The target is a DUF4240 domain-containing protein.

Target sequence: MTISAPLTADDFWASIEDAWATIPDAAAARAALIAGPTEGEETLDYEAASALEPHLRPFLAALKTTLQAYTQPQLAAWDAHITQALYDIDREDVHAATDGSDDGFLYARGFIVAVGKDYYDKVNAQPSTYAIEDAEFESICYEAAHVHDARFGEWPPRTVSRESGSNKAGWPSMSRQ

Starting minibinder sequence: MSEPEMKAAARRFVEDHRARSLAAASDRRLRRELLAQAKRENPGIDPDRLRELLHLYIMELAQ

All structures and binding outcomes here are computed from models of the complex, not measured.

Round one combines Glu52Asp and Leu56Phe in the binder's fourth helix. The predicted affinity comes out far behind that of the starting design. Glu52 originally lies against target Tyr142 and Trp155 and forms a salt bridge with Arg162, while Leu56 rests on target His146. The variant cannot be placed reliably, so either the shorter acid or the bulkier ring could be responsible.

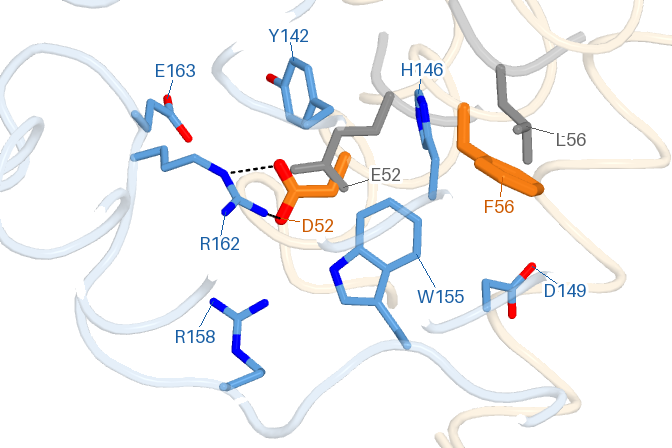
Glu52Asp and Leu56Phe near target Tyr142, His146, Trp155 and Arg162, with old side chains gray, new ones orange and target residues blue. Dashes in these pictures mark polar contacts in a single prediction; a bond that most other predictions lack is treated as absent in the text.

Round two tries Leu56Asn alone. Its predicted effect on binding is strongly negative, and no dependable complex emerges. Asparagine is close to leucine in size but polar, which suggests that target His146 prefers a nonpolar neighbor.

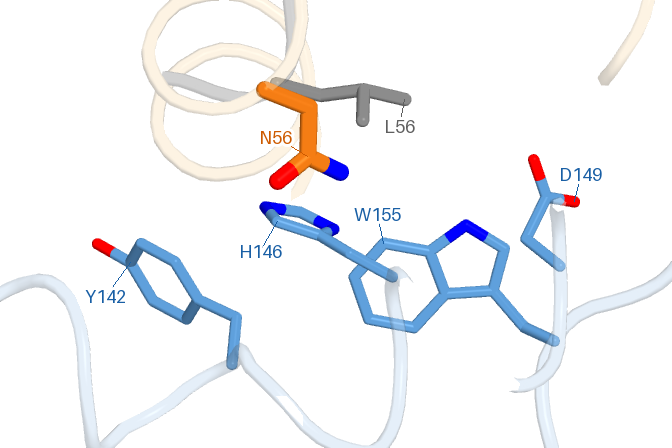
Leu56Asn, overlaid on the earlier pose, near target His146.

Round three makes His55Tyr, also in helix 4. In the model, the binder appears to hold the target more tightly, and this variant becomes the current lead. Tyrosine keeps histidine's packing against target Glu138, Ser139 and Tyr142 but gives up hydrogen bonds to Ser139 and His146. A larger aromatic surface may be worth more here than those bonds, though binder Glu3 and Met6 also gain contact with target Trp155.

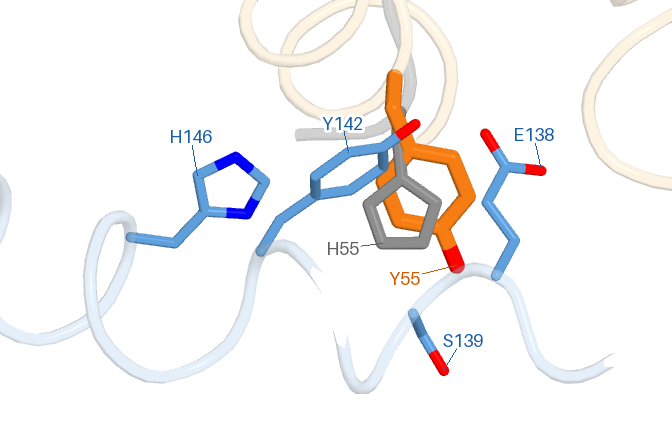
His55Tyr among target Glu138, Ser139, Tyr142 and His146.

Round four pairs Arg32Glu in helix 3 with Asp48Arg in helix 4. The pair is predicted to underperform the current lead badly, with no trustworthy pose. In the lead, Arg32 forms a salt bridge with target Glu136, and Asp48 with target Arg158 and Arg162. Each reversal would turn attraction into repulsion, so both are suspects.

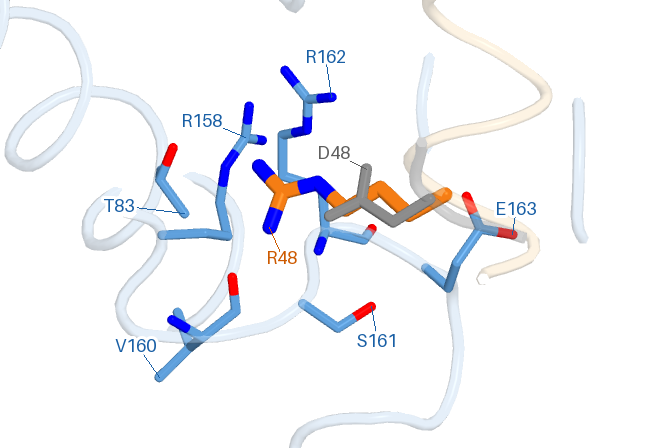
Asp48Arg, overlaid on the earlier pose, near target Arg158, Arg162 and Glu163.

Round five tests Pro47Gly at the start of helix 4. The computed affinity falls far behind the current lead's, and the binder's position becomes uncertain. Pro47 only grazes target Glu163, so contacts do not explain the loss. Flexible glycine may loosen a helix start that proline holds firm.

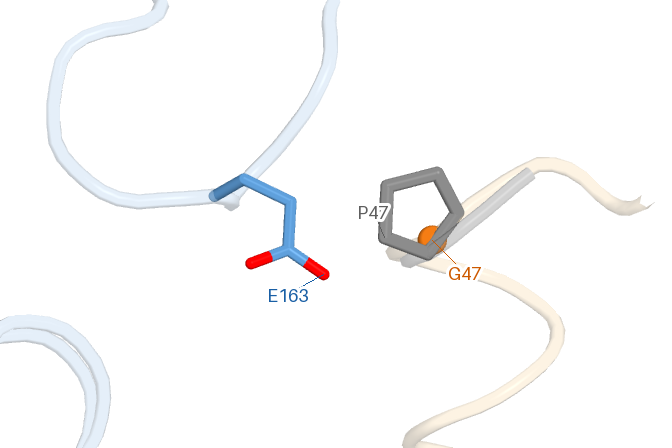
Pro47Gly beside target Glu163.

Round six introduces Tyr55Asn. The modelled effect on binding is sharply negative, leaving no reliable complex. A small amide cannot cover target Glu138, Ser139 and Tyr142 as a ring does, which fits the idea that this position depends on surface coverage.

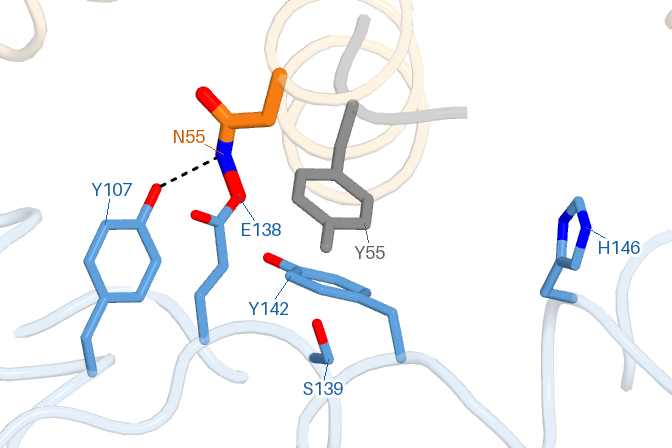
Tyr55Asn near target Glu138, Ser139 and Tyr142.

Round seven makes Glu52Lys. The binder is predicted to bind much less tightly and finds no convincing pose. Glu52 in the current lead pairs with target Arg158 and Arg162, so lysine probably brings positive charge into an already positive patch.

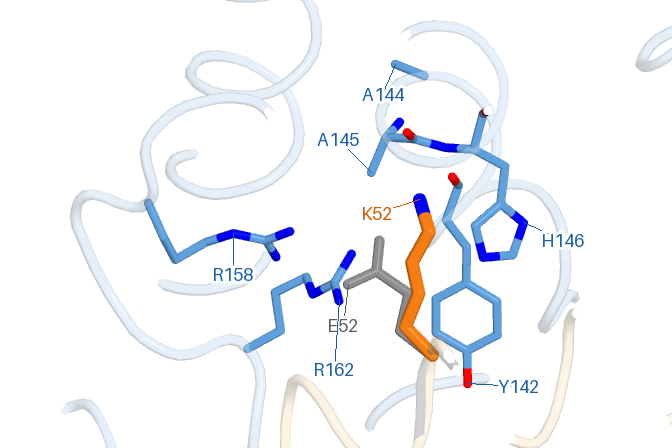
Glu52Lys, overlaid on the earlier pose, near target Tyr142, Arg158 and Arg162.

Round eight tries Asp48Asn. Set against the current lead, it does far worse in the prediction, and its placement is unresolved. Asparagine keeps aspartate's shape but lacks the charge for salt bridges to target Arg158 and Arg162. Those attractions seem to outweigh any repulsion from nearby target Glu163.

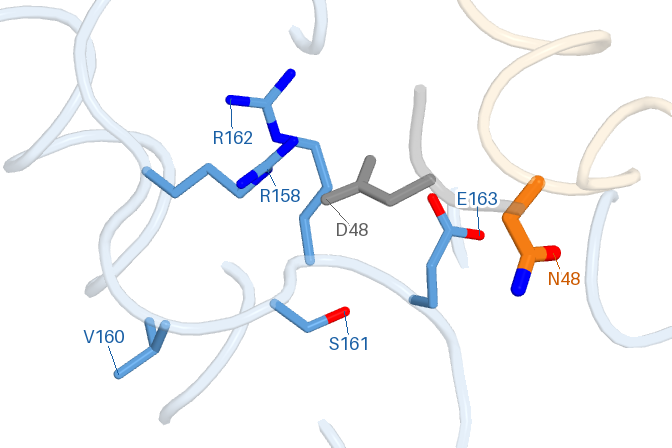
Asp48Asn near target Arg158, Arg162 and Glu163.

Round nine tests Arg51Tyr in helix 4. The predicted affinity comes out far behind, without a credible bound arrangement. Arg51 forms salt bridges with target Asp103 and Glu163, lies against Leu106 and Tyr142, and hydrogen-bonds to Tyr107. A rigid, neutral ring is unlikely to serve all these partners.

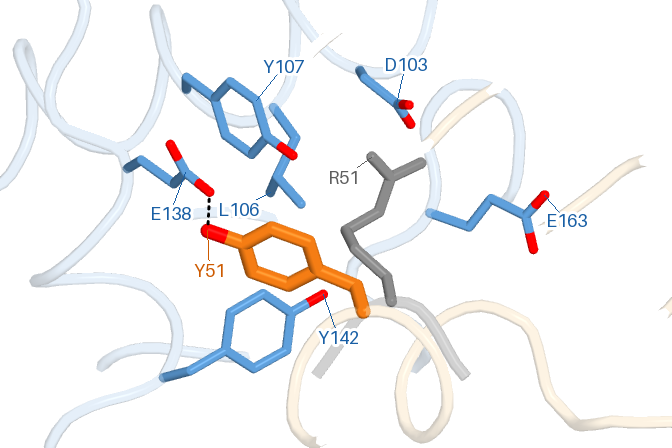
Arg51Tyr among target Asp103, Leu106, Tyr107, Tyr142 and Glu163.

Round ten introduces Glu52Pro. Its computed effect on binding is strongly positive, making it the current lead. Proline gives up the salt bridges to target Arg158 and Arg162, keeps the contact with Tyr142 and the backbone hydrogen bond to His146, and adds packing against Trp155. Binder Asp46, in the preceding loop, now pairs with target Arg158. Proline often disrupts helices, but here its compact ring seems to suit the target's aromatic residues while nearby acids satisfy the arginines.

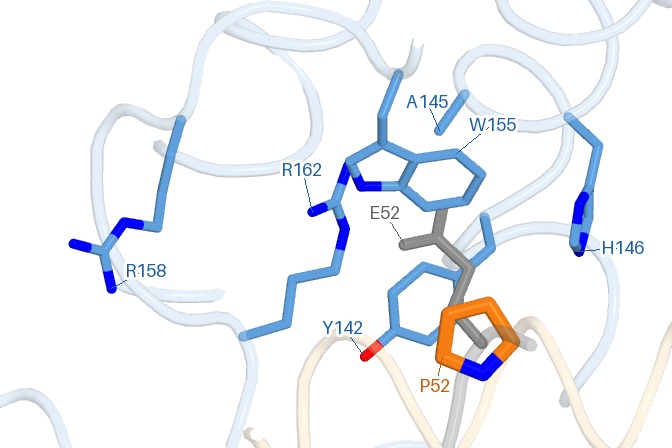
Glu52Pro near target Tyr142, His146, Trp155, Arg158 and Arg162.

Round eleven makes Arg49His in helix 4. In the model, the binder appears to bind about as tightly as before, and the current lead keeps Arg49. Both side chains rest on target Trp155, suggesting that this contact does not require arginine's charge.

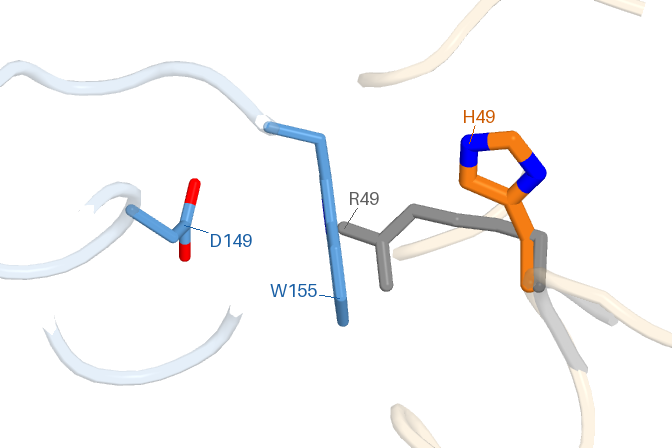
Arg49His near target Asp149 and Trp155.

Round twelve tries Leu56Pro. The variant is predicted to fall well short of the current lead, and it cannot be positioned with confidence. Proline probably sacrifices leucine's reach to target His146, and may also distort this later part of helix 4.

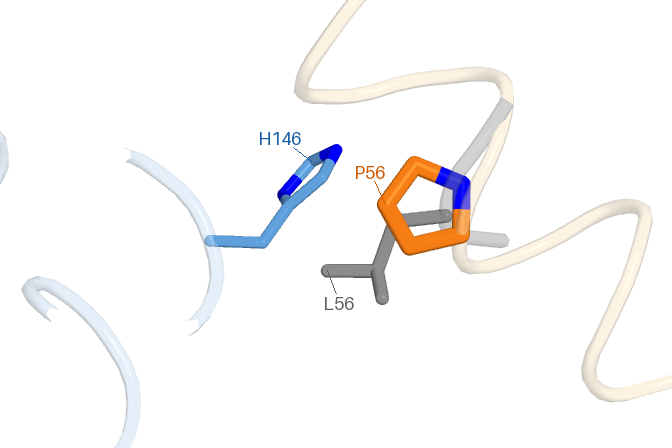
Leu56Pro, overlaid on the earlier pose, beside target His146.

Round thirteen combines Arg49Leu and Arg51Lys. The modelled affinity comes out far behind the current lead's. Leu49 still meets target Trp155. Lys51 keeps both salt bridges but loses contact with target Leu106 and Tyr107, including the hydrogen bond. This hints that charge alone is insufficient at position 51, although the two substitutions cannot be separated.

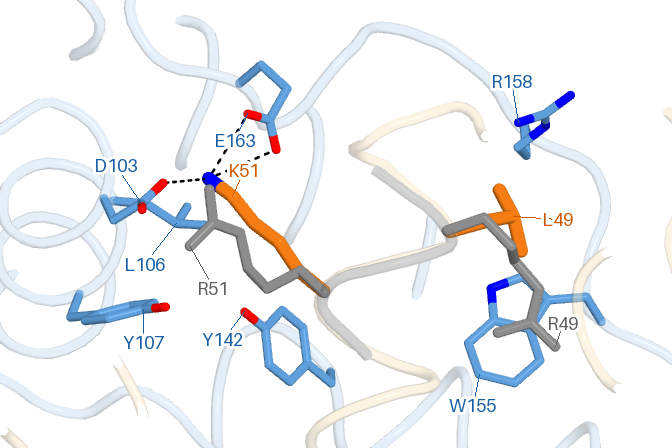
Arg49Leu and Arg51Lys near target Asp103, Leu106, Tyr107, Trp155 and Glu163.

Round fourteen pairs Glu3His in helix 1 with Arg32Leu. The predicted effect on binding is positive, and both are carried into the current lead. Glu3 sat near the like charge of target Asp149, whereas His3 hydrogen-bonds to it and also packs against Glu154 and Trp155. Leu32 gives up a salt bridge to target Glu136, stays against Asp103 and reaches Tyr107. Relieved repulsion and added nonpolar contact could each contribute.

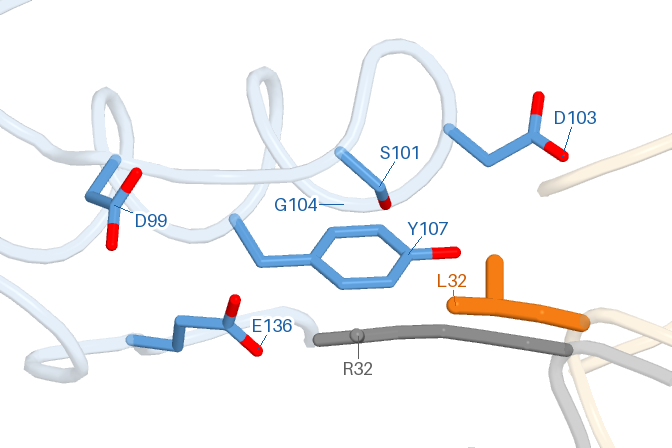
Arg32Leu near target Asp103, Tyr107 and Glu136.

Round fifteen combines Lys39Gln in helix 3 with Arg51Tyr. The binder is expected to bind far less tightly, and no clear pose forms. Lys39 only brushes target Asp103 and Glu163, while Arg51 engages both. Arg51Tyr fared just as poorly alone in an earlier lead, so it may account for the result.

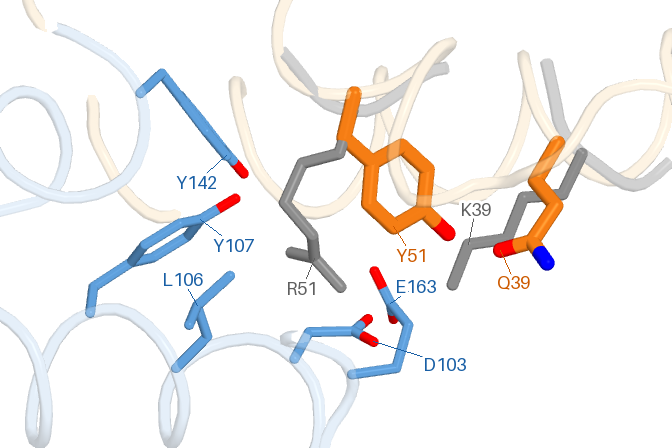
Lys39Gln and Arg51Tyr near target Asp103, Tyr107 and Glu163.

Round sixteen tests Leu32Ala with Arg51Lys. Together they are predicted to underperform the current lead by a wide margin. Ala32 makes no lasting contact with the target, and Lys51 forms salt bridges but again misses target Leu106 and Tyr107. Both substitutions withdraw from Tyr107, so they may share the cost.

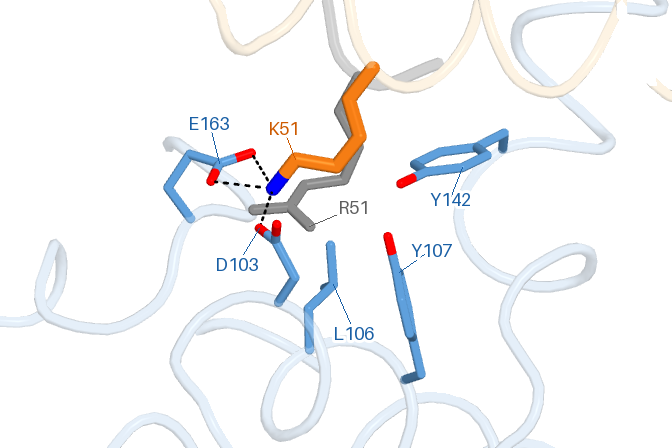
Arg51Lys among target Asp103, Leu106, Tyr107, Tyr142 and Glu163.

Round seventeen makes Arg51Pro. The computed affinity trails far behind the current lead's. Of arginine's many partners, proline retains only target Tyr142, and binder Asp48 loses its salt bridge to target Arg162. Binder Lys39 picks up target Glu163, apparently too little to compensate.

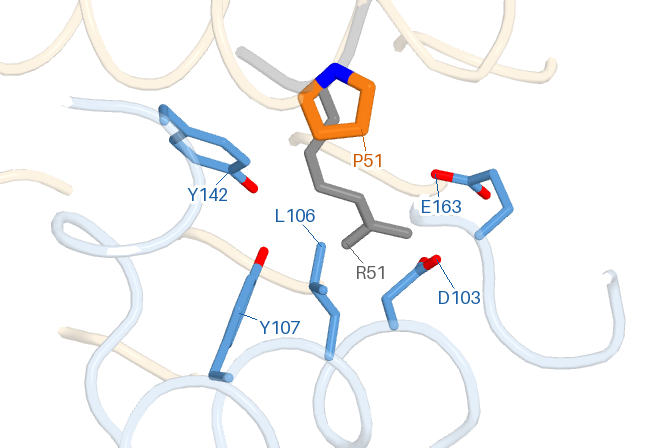
Arg51Pro near target Asp103, Tyr107, Tyr142 and Glu163.

Round eighteen tries Pro52Ile. The predicted effect on binding is strongly negative. Isoleucine keeps proline's contacts and adds packing against target His146 and Arg162, yet binder Asp48 loses its contact with target Ser161 and a backbone hydrogen bond to Arg162. The branched side chain may crowd the site and shift its neighbors, so touching more residues need not mean fitting better.

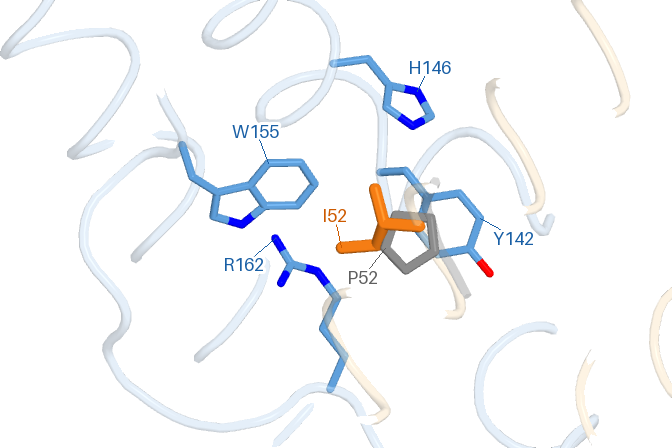
Pro52Ile among target Tyr142, His146, Trp155 and Arg162.

Round nineteen pairs Arg49Tyr with Pro52Ala. In the model, the binder appears to bind less tightly, and the current lead stands. Tyr49 keeps target Trp155 and adds Arg158, while Ala52 has the same partners as proline. Farther away, binder His3 loses target Asp149 and Glu154. The local contacts offer no clear explanation, and neither substitution can be singled out.

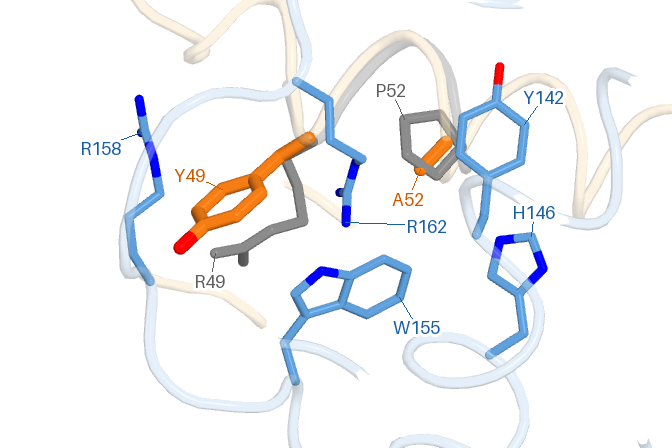
Arg49Tyr and Pro52Ala near target Tyr142, Trp155 and Arg158.

The best design overall comes from round fourteen and carries Glu3His, Arg32Leu, Glu52Pro and His55Tyr. It has a confidently modelled interface and is predicted to bind far better than the starting design.

Final sequence: MSHPEMKAAARRFVEDHRARSLAAASDRRLRLELLAQAKRENPGIDPDRLRPLLYLYIMELAQ

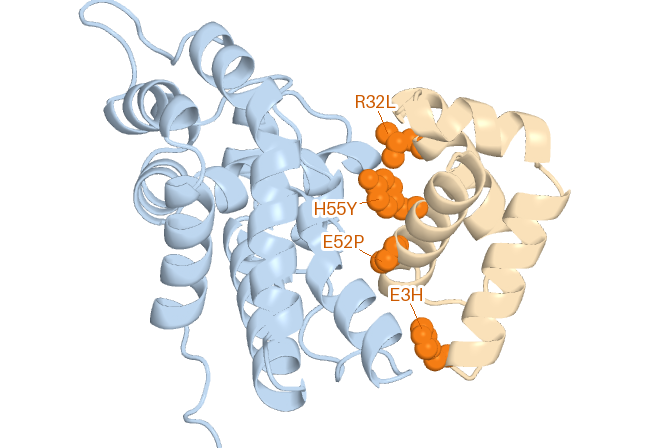
The final complex, with the target pale blue, the binder pale orange and side chains that differ from the start as orange spheres.

For this target, the predictions favor an interface carried by binder helix 4. Position 48 calls for an acid facing target Arg162. Position 51 suits arginine, which can reach target Glu163, Asp103, Leu106 and Tyr107 at once. Compact proline fits best at 52, against target Tyr142 and Trp155, with a large aromatic ring at 55 over Glu138, Ser139 and Tyr142, and leucine at 56 on His146. Proline is also worth keeping at 47, while 49 accepts arginine or histidine. Outside this helix, the models favor His3 and Leu32 as a pair, beside target Asp149 and Tyr107 respectively, and retain salt bridges from binder Lys7, Arg28, Arg31 and Asp46.

The predictions argue against removing the charge at 48, replacing Arg51, putting lysine or isoleucine at 52, or using a small polar side chain at 55 or 56. They also disfavor glycine at 47 and proline at 56.